# Fitting a minibinder to an arginine-rich patch of an HxlR regulator

Arginine poses a double problem for a binder: its tip is positively charged, while its stem offers a greasy surface. This site, on an HxlR family transcriptional regulator from Tistrella, mixes several arginines with tyrosine, methionine and valine. The starting binder is a helical protein of 68 residues. All structures and binding effects described here are computed, not measured.

Target: MRWNELDEEHCSIARTLSIIGDRWTLLILRECFMRVRRFEYFQNRLGITRHVLADRLRKLVEAGLLVRVPYQERPLREEYRLTEKGLDIYPVLMSILSWGDRWRTDSEGVPVLHRHLDCGHHFRPVVSCSECGEPLDPRRVSPEPGPGITDEAALRYFTFGRHGSSGALQAHPQPAPTDDDGAVD

Starting binder: GSEEEEAAHQAGLKELDGLIDKLFFNIKSPKEMFIFIRLMDLEDAAKKGDKEALEKAMALVKEALANQ

The two are predicted to dock like this:
């Protein structure tokens, strides 16, 4: 499947990946949340080639996550600023970070702490049910057709048996760790 | 407010921009990156006319550059 075909998928995750599914794009967005706004600043921070950076920034502007804003008129120079749509990706970025802190960090601990300014604590994101406030548990959720689904897509993605009992996930037991287990916390 | 006060403020914003740029290309530590983040927030406030933010930003960036 090509990247441009992801945007045509009847799947919100696939459509989102058509914009941010590249490893550079998420790192560019991370820099934007650190107030990096200028092309040469991104280049310096990421070590990314000029061509790739220009392409990714153009796509982020086209997708409405960034907007170009002049900061000098003669010569015209522009910076890239997050839109409201762009700011809304922050919880996604923090969830990726949180998973990485859990599973991809060595025994020295997490590389970066994040402080919630309103309460003053270091935090990790918690994804909760909008209706009851409880943290989401993948073992206790079930997908269903939404209002935007077509009859064809409903048959493709949500064909269940008459009892409808198959949605709960369970983790399978892992074998005992070997000497080369890289898991850290 | 006067035209002279506005001109001085705009000149201060231009000076601040140049000093932030100089700081950015010499960042060697996480501490300096956090100073940059604060400077950009102060610059945003200064661009909206906050004179205290401009003064704070100028003091902060000059101190940071002196410590590099």

Each mutant is compared with the parent, the best design so far. Residues belong to the binder unless marked as the target's.

## F25Y+D41L

What follows from adding a hydroxyl at 25 and removing the charge at 41?

Result: F25Y+D41L is predicted to be very harmful, leaving no reliable binding pose. In the parent, F25 in helix 1 rests against target E40, Y41 and N44, while D41 in helix 2 forms a salt bridge with target R35. Leucine cannot make that bridge, though either mutation could be responsible.

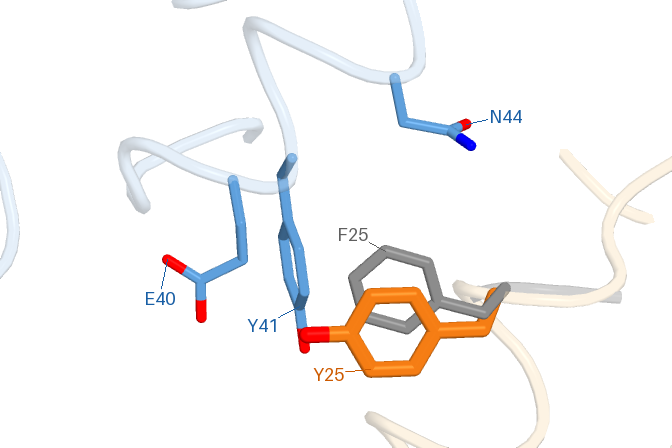
F25Y overlaid on the parent's pose near target E40, Y41 and N44, with the old side chain gray, the new one orange and the target blue. These views use one predicted model apiece and draw its polar contacts as dashes; the text goes by what most predictions agree on, which may be fewer bonds.

## F36L+D41E+K47T

How does helix 2 take these three substitutions?

Result: Predicted affinity is far lower, and the docking becomes uncertain. F36 normally lies against target R35, V36 and Y41. Losing its ring, or lengthening the acid at 41, may outweigh any relief from removing K47's charge near target R81.

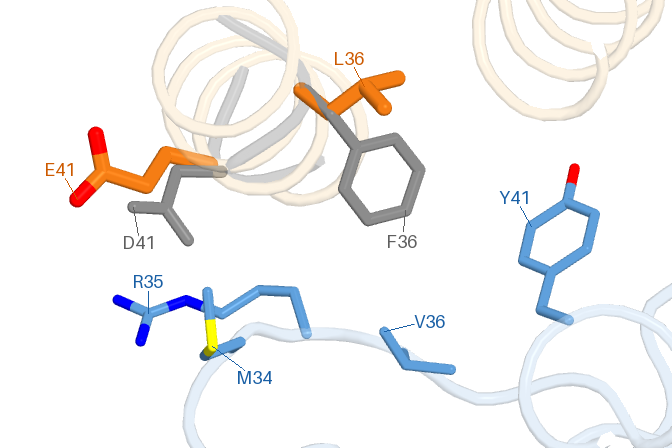
F36L and D41E overlaid near target M34, R35, V36 and Y41.

## L23F+M40Q

What do a larger residue at 23 and a polar one at 40 do?

Result: L23F+M40Q outperforms the parent by a wide margin in silico and replaces it. M40 touches target R35 and R37, whereas Q40 keeps only R35; position 23 makes no lasting target contact either way. An amide may suit these charged surroundings, or F23 may firm up the fold, but the contacts do not settle it.

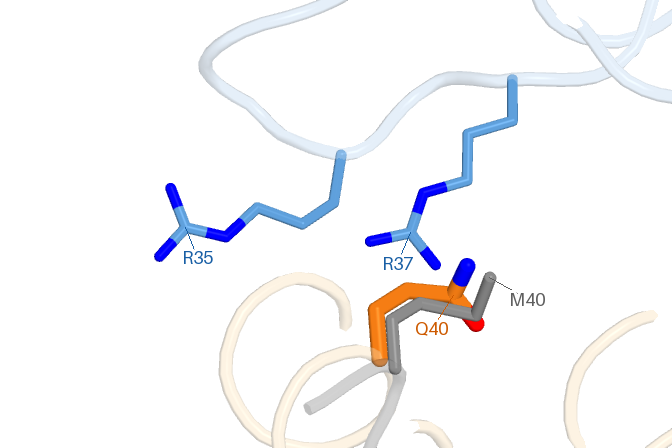
M40Q beside target R35 and R37.

## D44I

Can a hydrophobic residue replace the acid at 44?

Result: D44I is predicted to be severely harmful. D44, in helix 2, forms salt bridges with target R37 and R81. Isoleucine offers neither a counter-charge, which probably explains why no convincing pose remains.

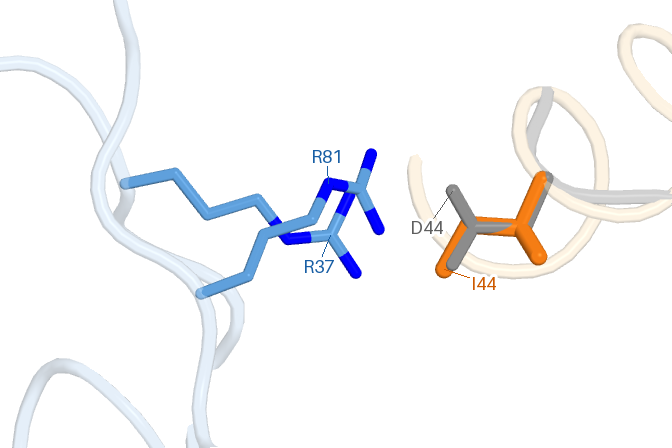
D44I overlaid near target R37 and R81.

## D17S+F25Y+F36M

What happens when an acid and two phenylalanines change together?

Result: The mutant badly underperforms in silico, with no dependable pose. Serine cannot reproduce the salt bridge from D17, in helix 1, to target R38. Both mutated rings normally touch target Y41, so the blame cannot be assigned.

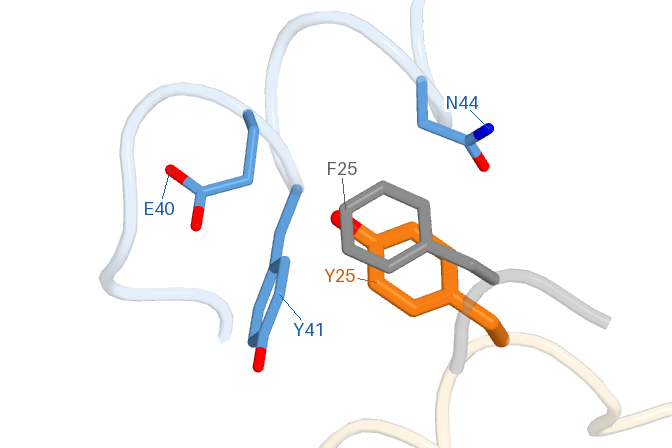
F25Y beside target E40, Y41 and N44.

## F25S+Q40K

How does serine at 25 fare alongside lysine at 40?

Result: Predicted affinity is much lower, and the binder's placement is unresolved. Serine lacks the broad surface that F25 lays against target E40, Y41 and N44. Lysine brings positive charge to a position touching target R35. Either could be costly.

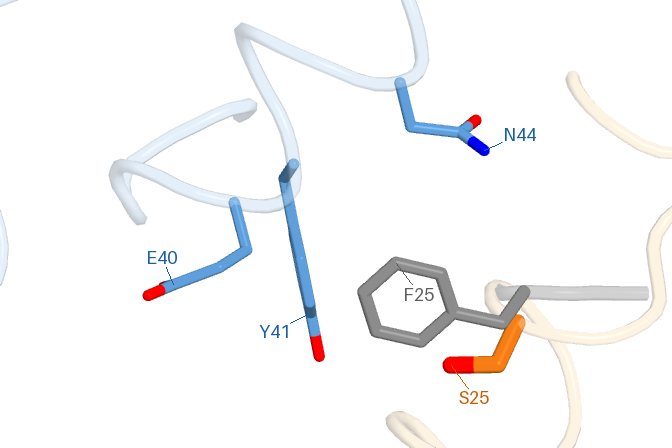
F25S overlaid near target E40, Y41 and N44.

## F36Y+Q40V

What about tyrosine at 36 and valine at 40?

Result: F36Y+Q40V is predicted to be strongly harmful, yielding no trustworthy complex. Both positions meet target R35 in the parent. The added hydroxyl may fit poorly, or the short, branched valine may be an inadequate substitute for glutamine.

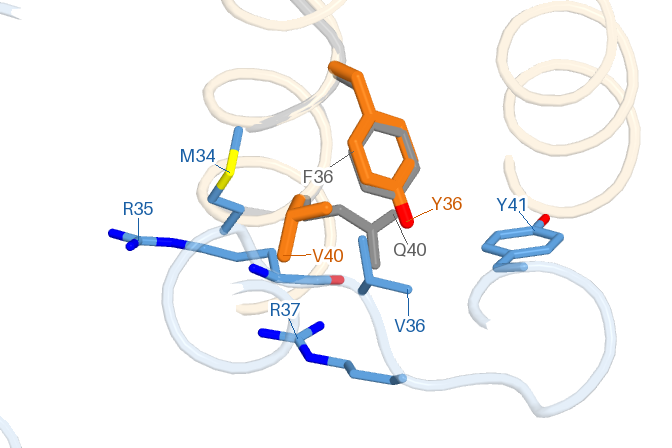
F36Y and Q40V overlaid near target M34, R35, V36, R37 and Y41.

## F36W+I37L+K47R

What comes of three swaps that each keep their chemical class?

Result: This mutant underperforms in silico. W36 gains a hydrogen bond to the backbone of target M34 but loses target V36. L37 touches target M34 and R35, as I37 does, and position 47's positive charge now neighbors target R38 instead of R81. Q40 also gains a hydrogen bond, to target R37, so added bonds alone do not ensure improvement.

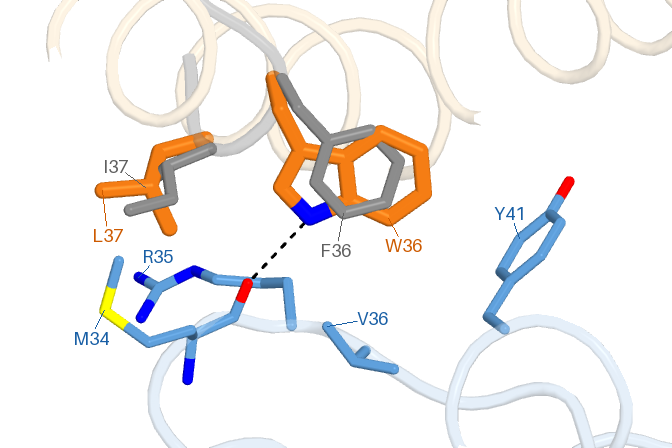
F36W and I37L beside target M34, R35, V36 and Y41.

## E43K

What does reversing the charge at 43 do?

Result: E43K is predicted to be helpful and is carried forward. E43, in helix 2, has no stable target contact, while K43 sits near target R38, where repulsion would be expected. Q40, however, gains a hydrogen bond to the backbone of target R35, so the benefit may be indirect.

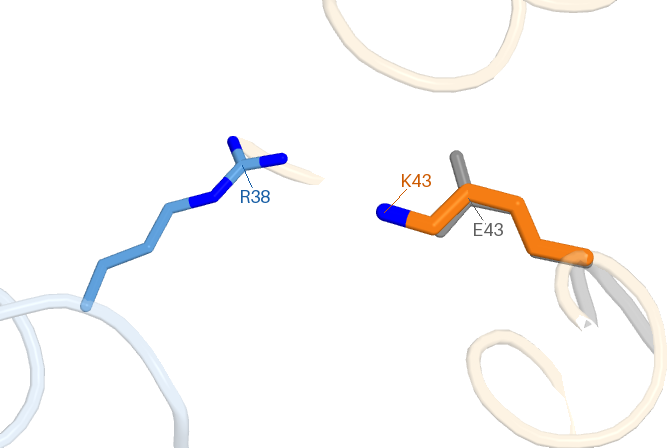
E43K beside target R38.

## D41Y

Can an aromatic ring stand in for the acid at 41?

Result: Predicted affinity is far lower with D41Y, and no credible pose emerges. Tyrosine can stack against arginine, but here it apparently cannot replace the salt bridge to target R35.

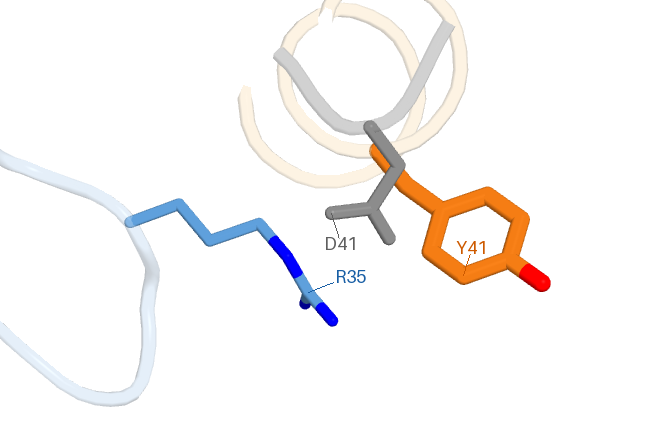
D41Y beside target R35.

## F24T+D41E+D44Q

How does the binder respond to changes across both contact helices?

Result: F24T+D41E+D44Q greatly underperforms in silico, without a well-defined pose. Threonine removes the ring lying against target Y41, N44 and R45. Glutamine removes the charge facing target R37 and R81, and glutamate lengthens the partner of target R35. Their separate costs are unknown.

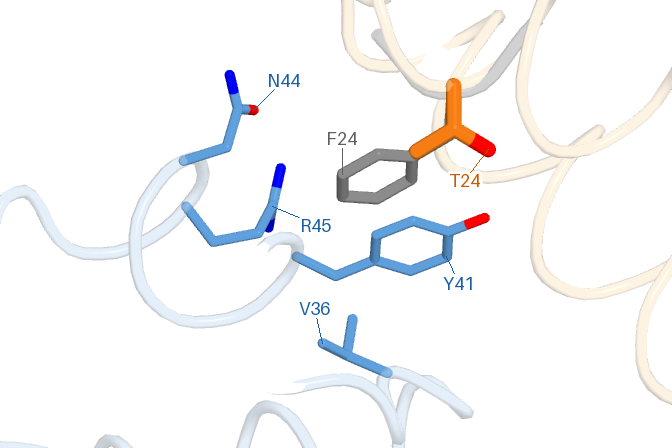
F24T overlaid near target V36, Y41, N44 and R45.

## D17E+D21V

What happens when one helix 1 aspartate grows and another turns hydrophobic?

Result: The pair is predicted to be very harmful, and the binding mode becomes unclear. Valine cannot make D21's hydrogen bond to target Y41, and it favors helices only weakly. Glutamate at 17 keeps its charge but might misalign the bridge to target R38.

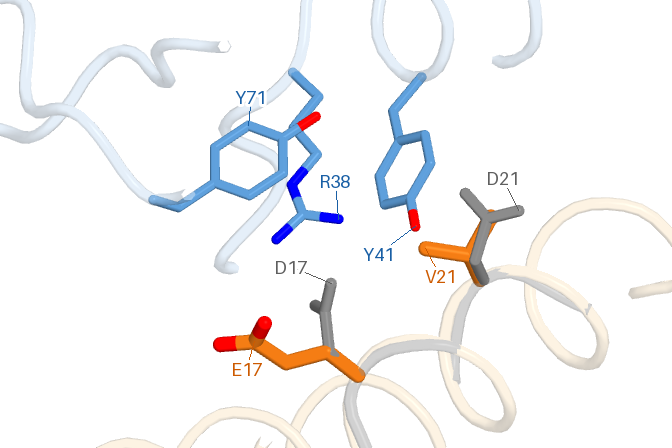
D21V and D17E overlaid near target R38, Y41 and Y71.

## K56E

Does a charge reversal in helix 3 matter?

Result: K56E is predicted to be harmless, with no real gain, so the parent stays. Neither residue holds a contact with the target, suggesting that added negative charge does little away from the arginines.

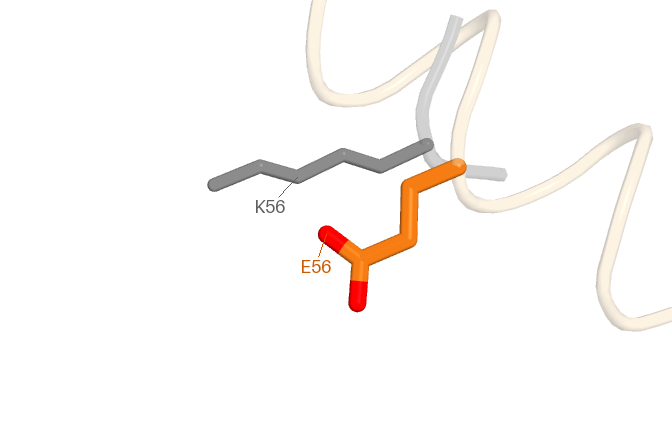
K56E, with no target residue close enough to draw.

## G18A+D21E+F34H

What does a longer acid at 21 do, together with alanine at 18 and histidine at 34?

Result: Predicted affinity is higher, and this mutant becomes the parent. E21 keeps aspartate's hydrogen bond and packing with target Y41 and adds a salt bridge to target R38. That extra reach is a plausible cause. Positions 18 and 34 make no persistent target contact, but may contribute too, for instance through alanine stabilizing helix 1.

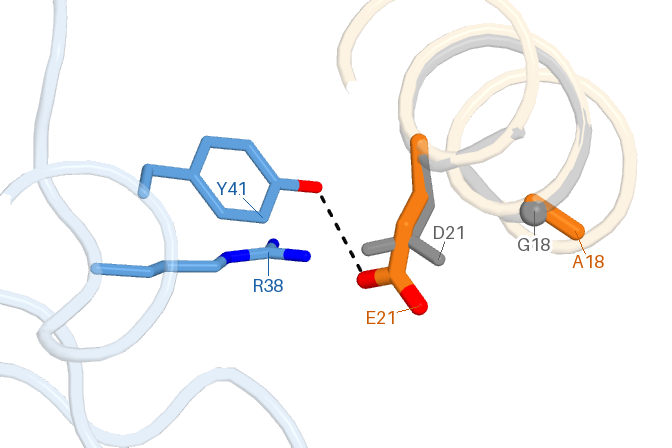
D21E and G18A near target R38 and Y41.

## F24W+F36L+K47S

Can one aromatic position grow while another shrinks and a lysine goes?

Result: The mutant underperforms heavily in silico and has no reliable pose. Tryptophan may crowd target Y41, N44 and R45, while leucine offers less surface to target R35, V36 and Y41. Any benefit of removing the charge near target R81 is hidden.

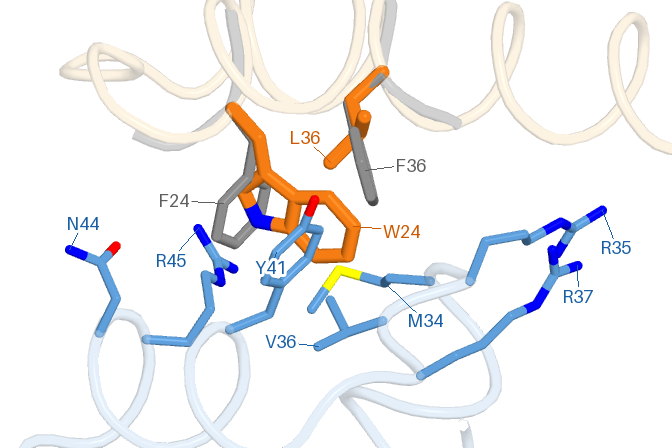
F24W and F36L overlaid near target M34, R35, V36, R37, Y41, N44 and R45.

## I37M

How does a flexible, unbranched side chain fare at 37?

Result: Predicted affinity is essentially unchanged with I37M, and the parent is retained. Methionine nestles against target M34 and R35 as isoleucine does, apparently supplying equivalent hydrophobic contact.

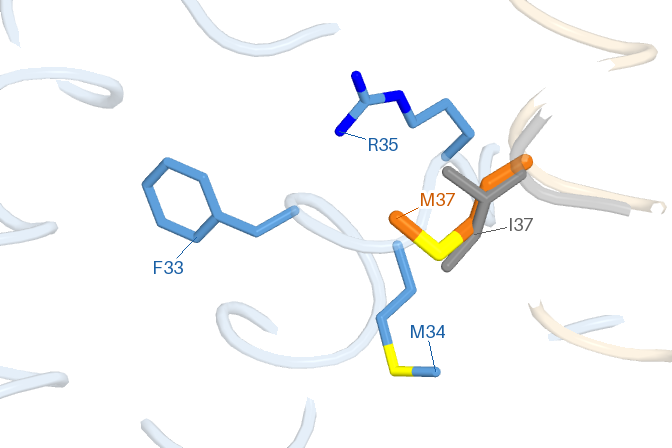
I37M beside target F33, M34 and R35.

## I37V

What about shortening the same side chain?

Result: I37V is predicted to be severely harmful, leaving the docking in doubt. Valine is only one carbon smaller than isoleucine. Since methionine is tolerated, reach toward target M34 and R35 seems to matter more than branching.

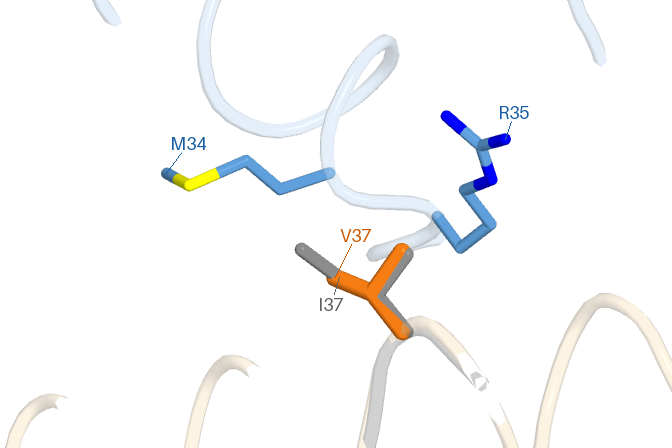
I37V overlaid near target M34 and R35.

## D17Q+F24Y+K43E

What follows from an amide at 17, tyrosine at 24 and a return to glutamate at 43?

Result: Predicted affinity is much lower. Q17 touches target R38 and Y71 but forms no salt bridge, and E21 loses its hydrogen bond to target Y41. Y24 keeps its packing and adds a hydrogen bond to target Y41's backbone, yet this does not rescue the mutant. E43 makes no lasting contact and undoes an earlier gain.

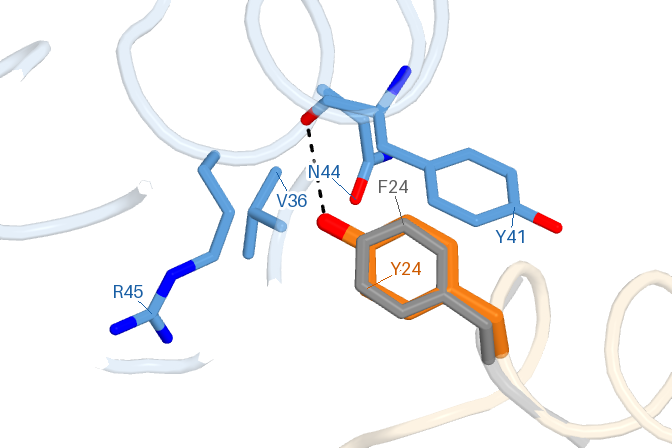
F24Y beside target V36, Y41, N44 and R45.

## What this target wants

The best design carries G18A+D21E+L23F+F34H+M40Q+E43K. It far outperforms the start in silico, and its interface is modelled with confidence.

Final binder: GSEEEEAAHQAGLKELDALIEKFFFNIKSPKEMHIFIRLQDLKDAAKKGDKEALEKAMALVKEALANQ

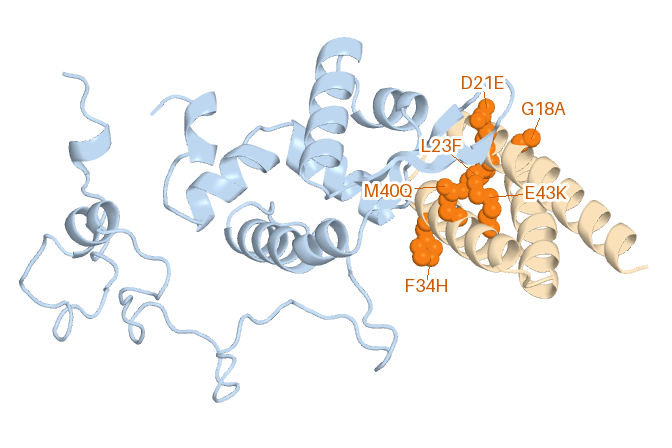
The final complex, with the target pale blue, the binder pale orange and side chains that differ from the start as orange spheres.

The predictions favor acids placed directly against the arginines: D17 and E21 at target R38, D41 at target R35, and D44 at target R37 and R81. Single mutations support this at 41 and 44. Charge alone is an incomplete guide, since K43 is favored despite neighboring target R38.

They also favor keeping F24, F25 and F36 around target Y41, although these change only alongside other mutations. Position 37 suits isoleucine or methionine against target M34 and R35. Q40 offers a hydrogen bond to target R35's backbone, and M33, never varied, covers target M34 and R45.

The modelled outcomes argue against trading the paired acids for uncharged residues, shortening position 37, or assuming that an extra hydrogen bond will pay for disturbed packing or a lost salt bridge.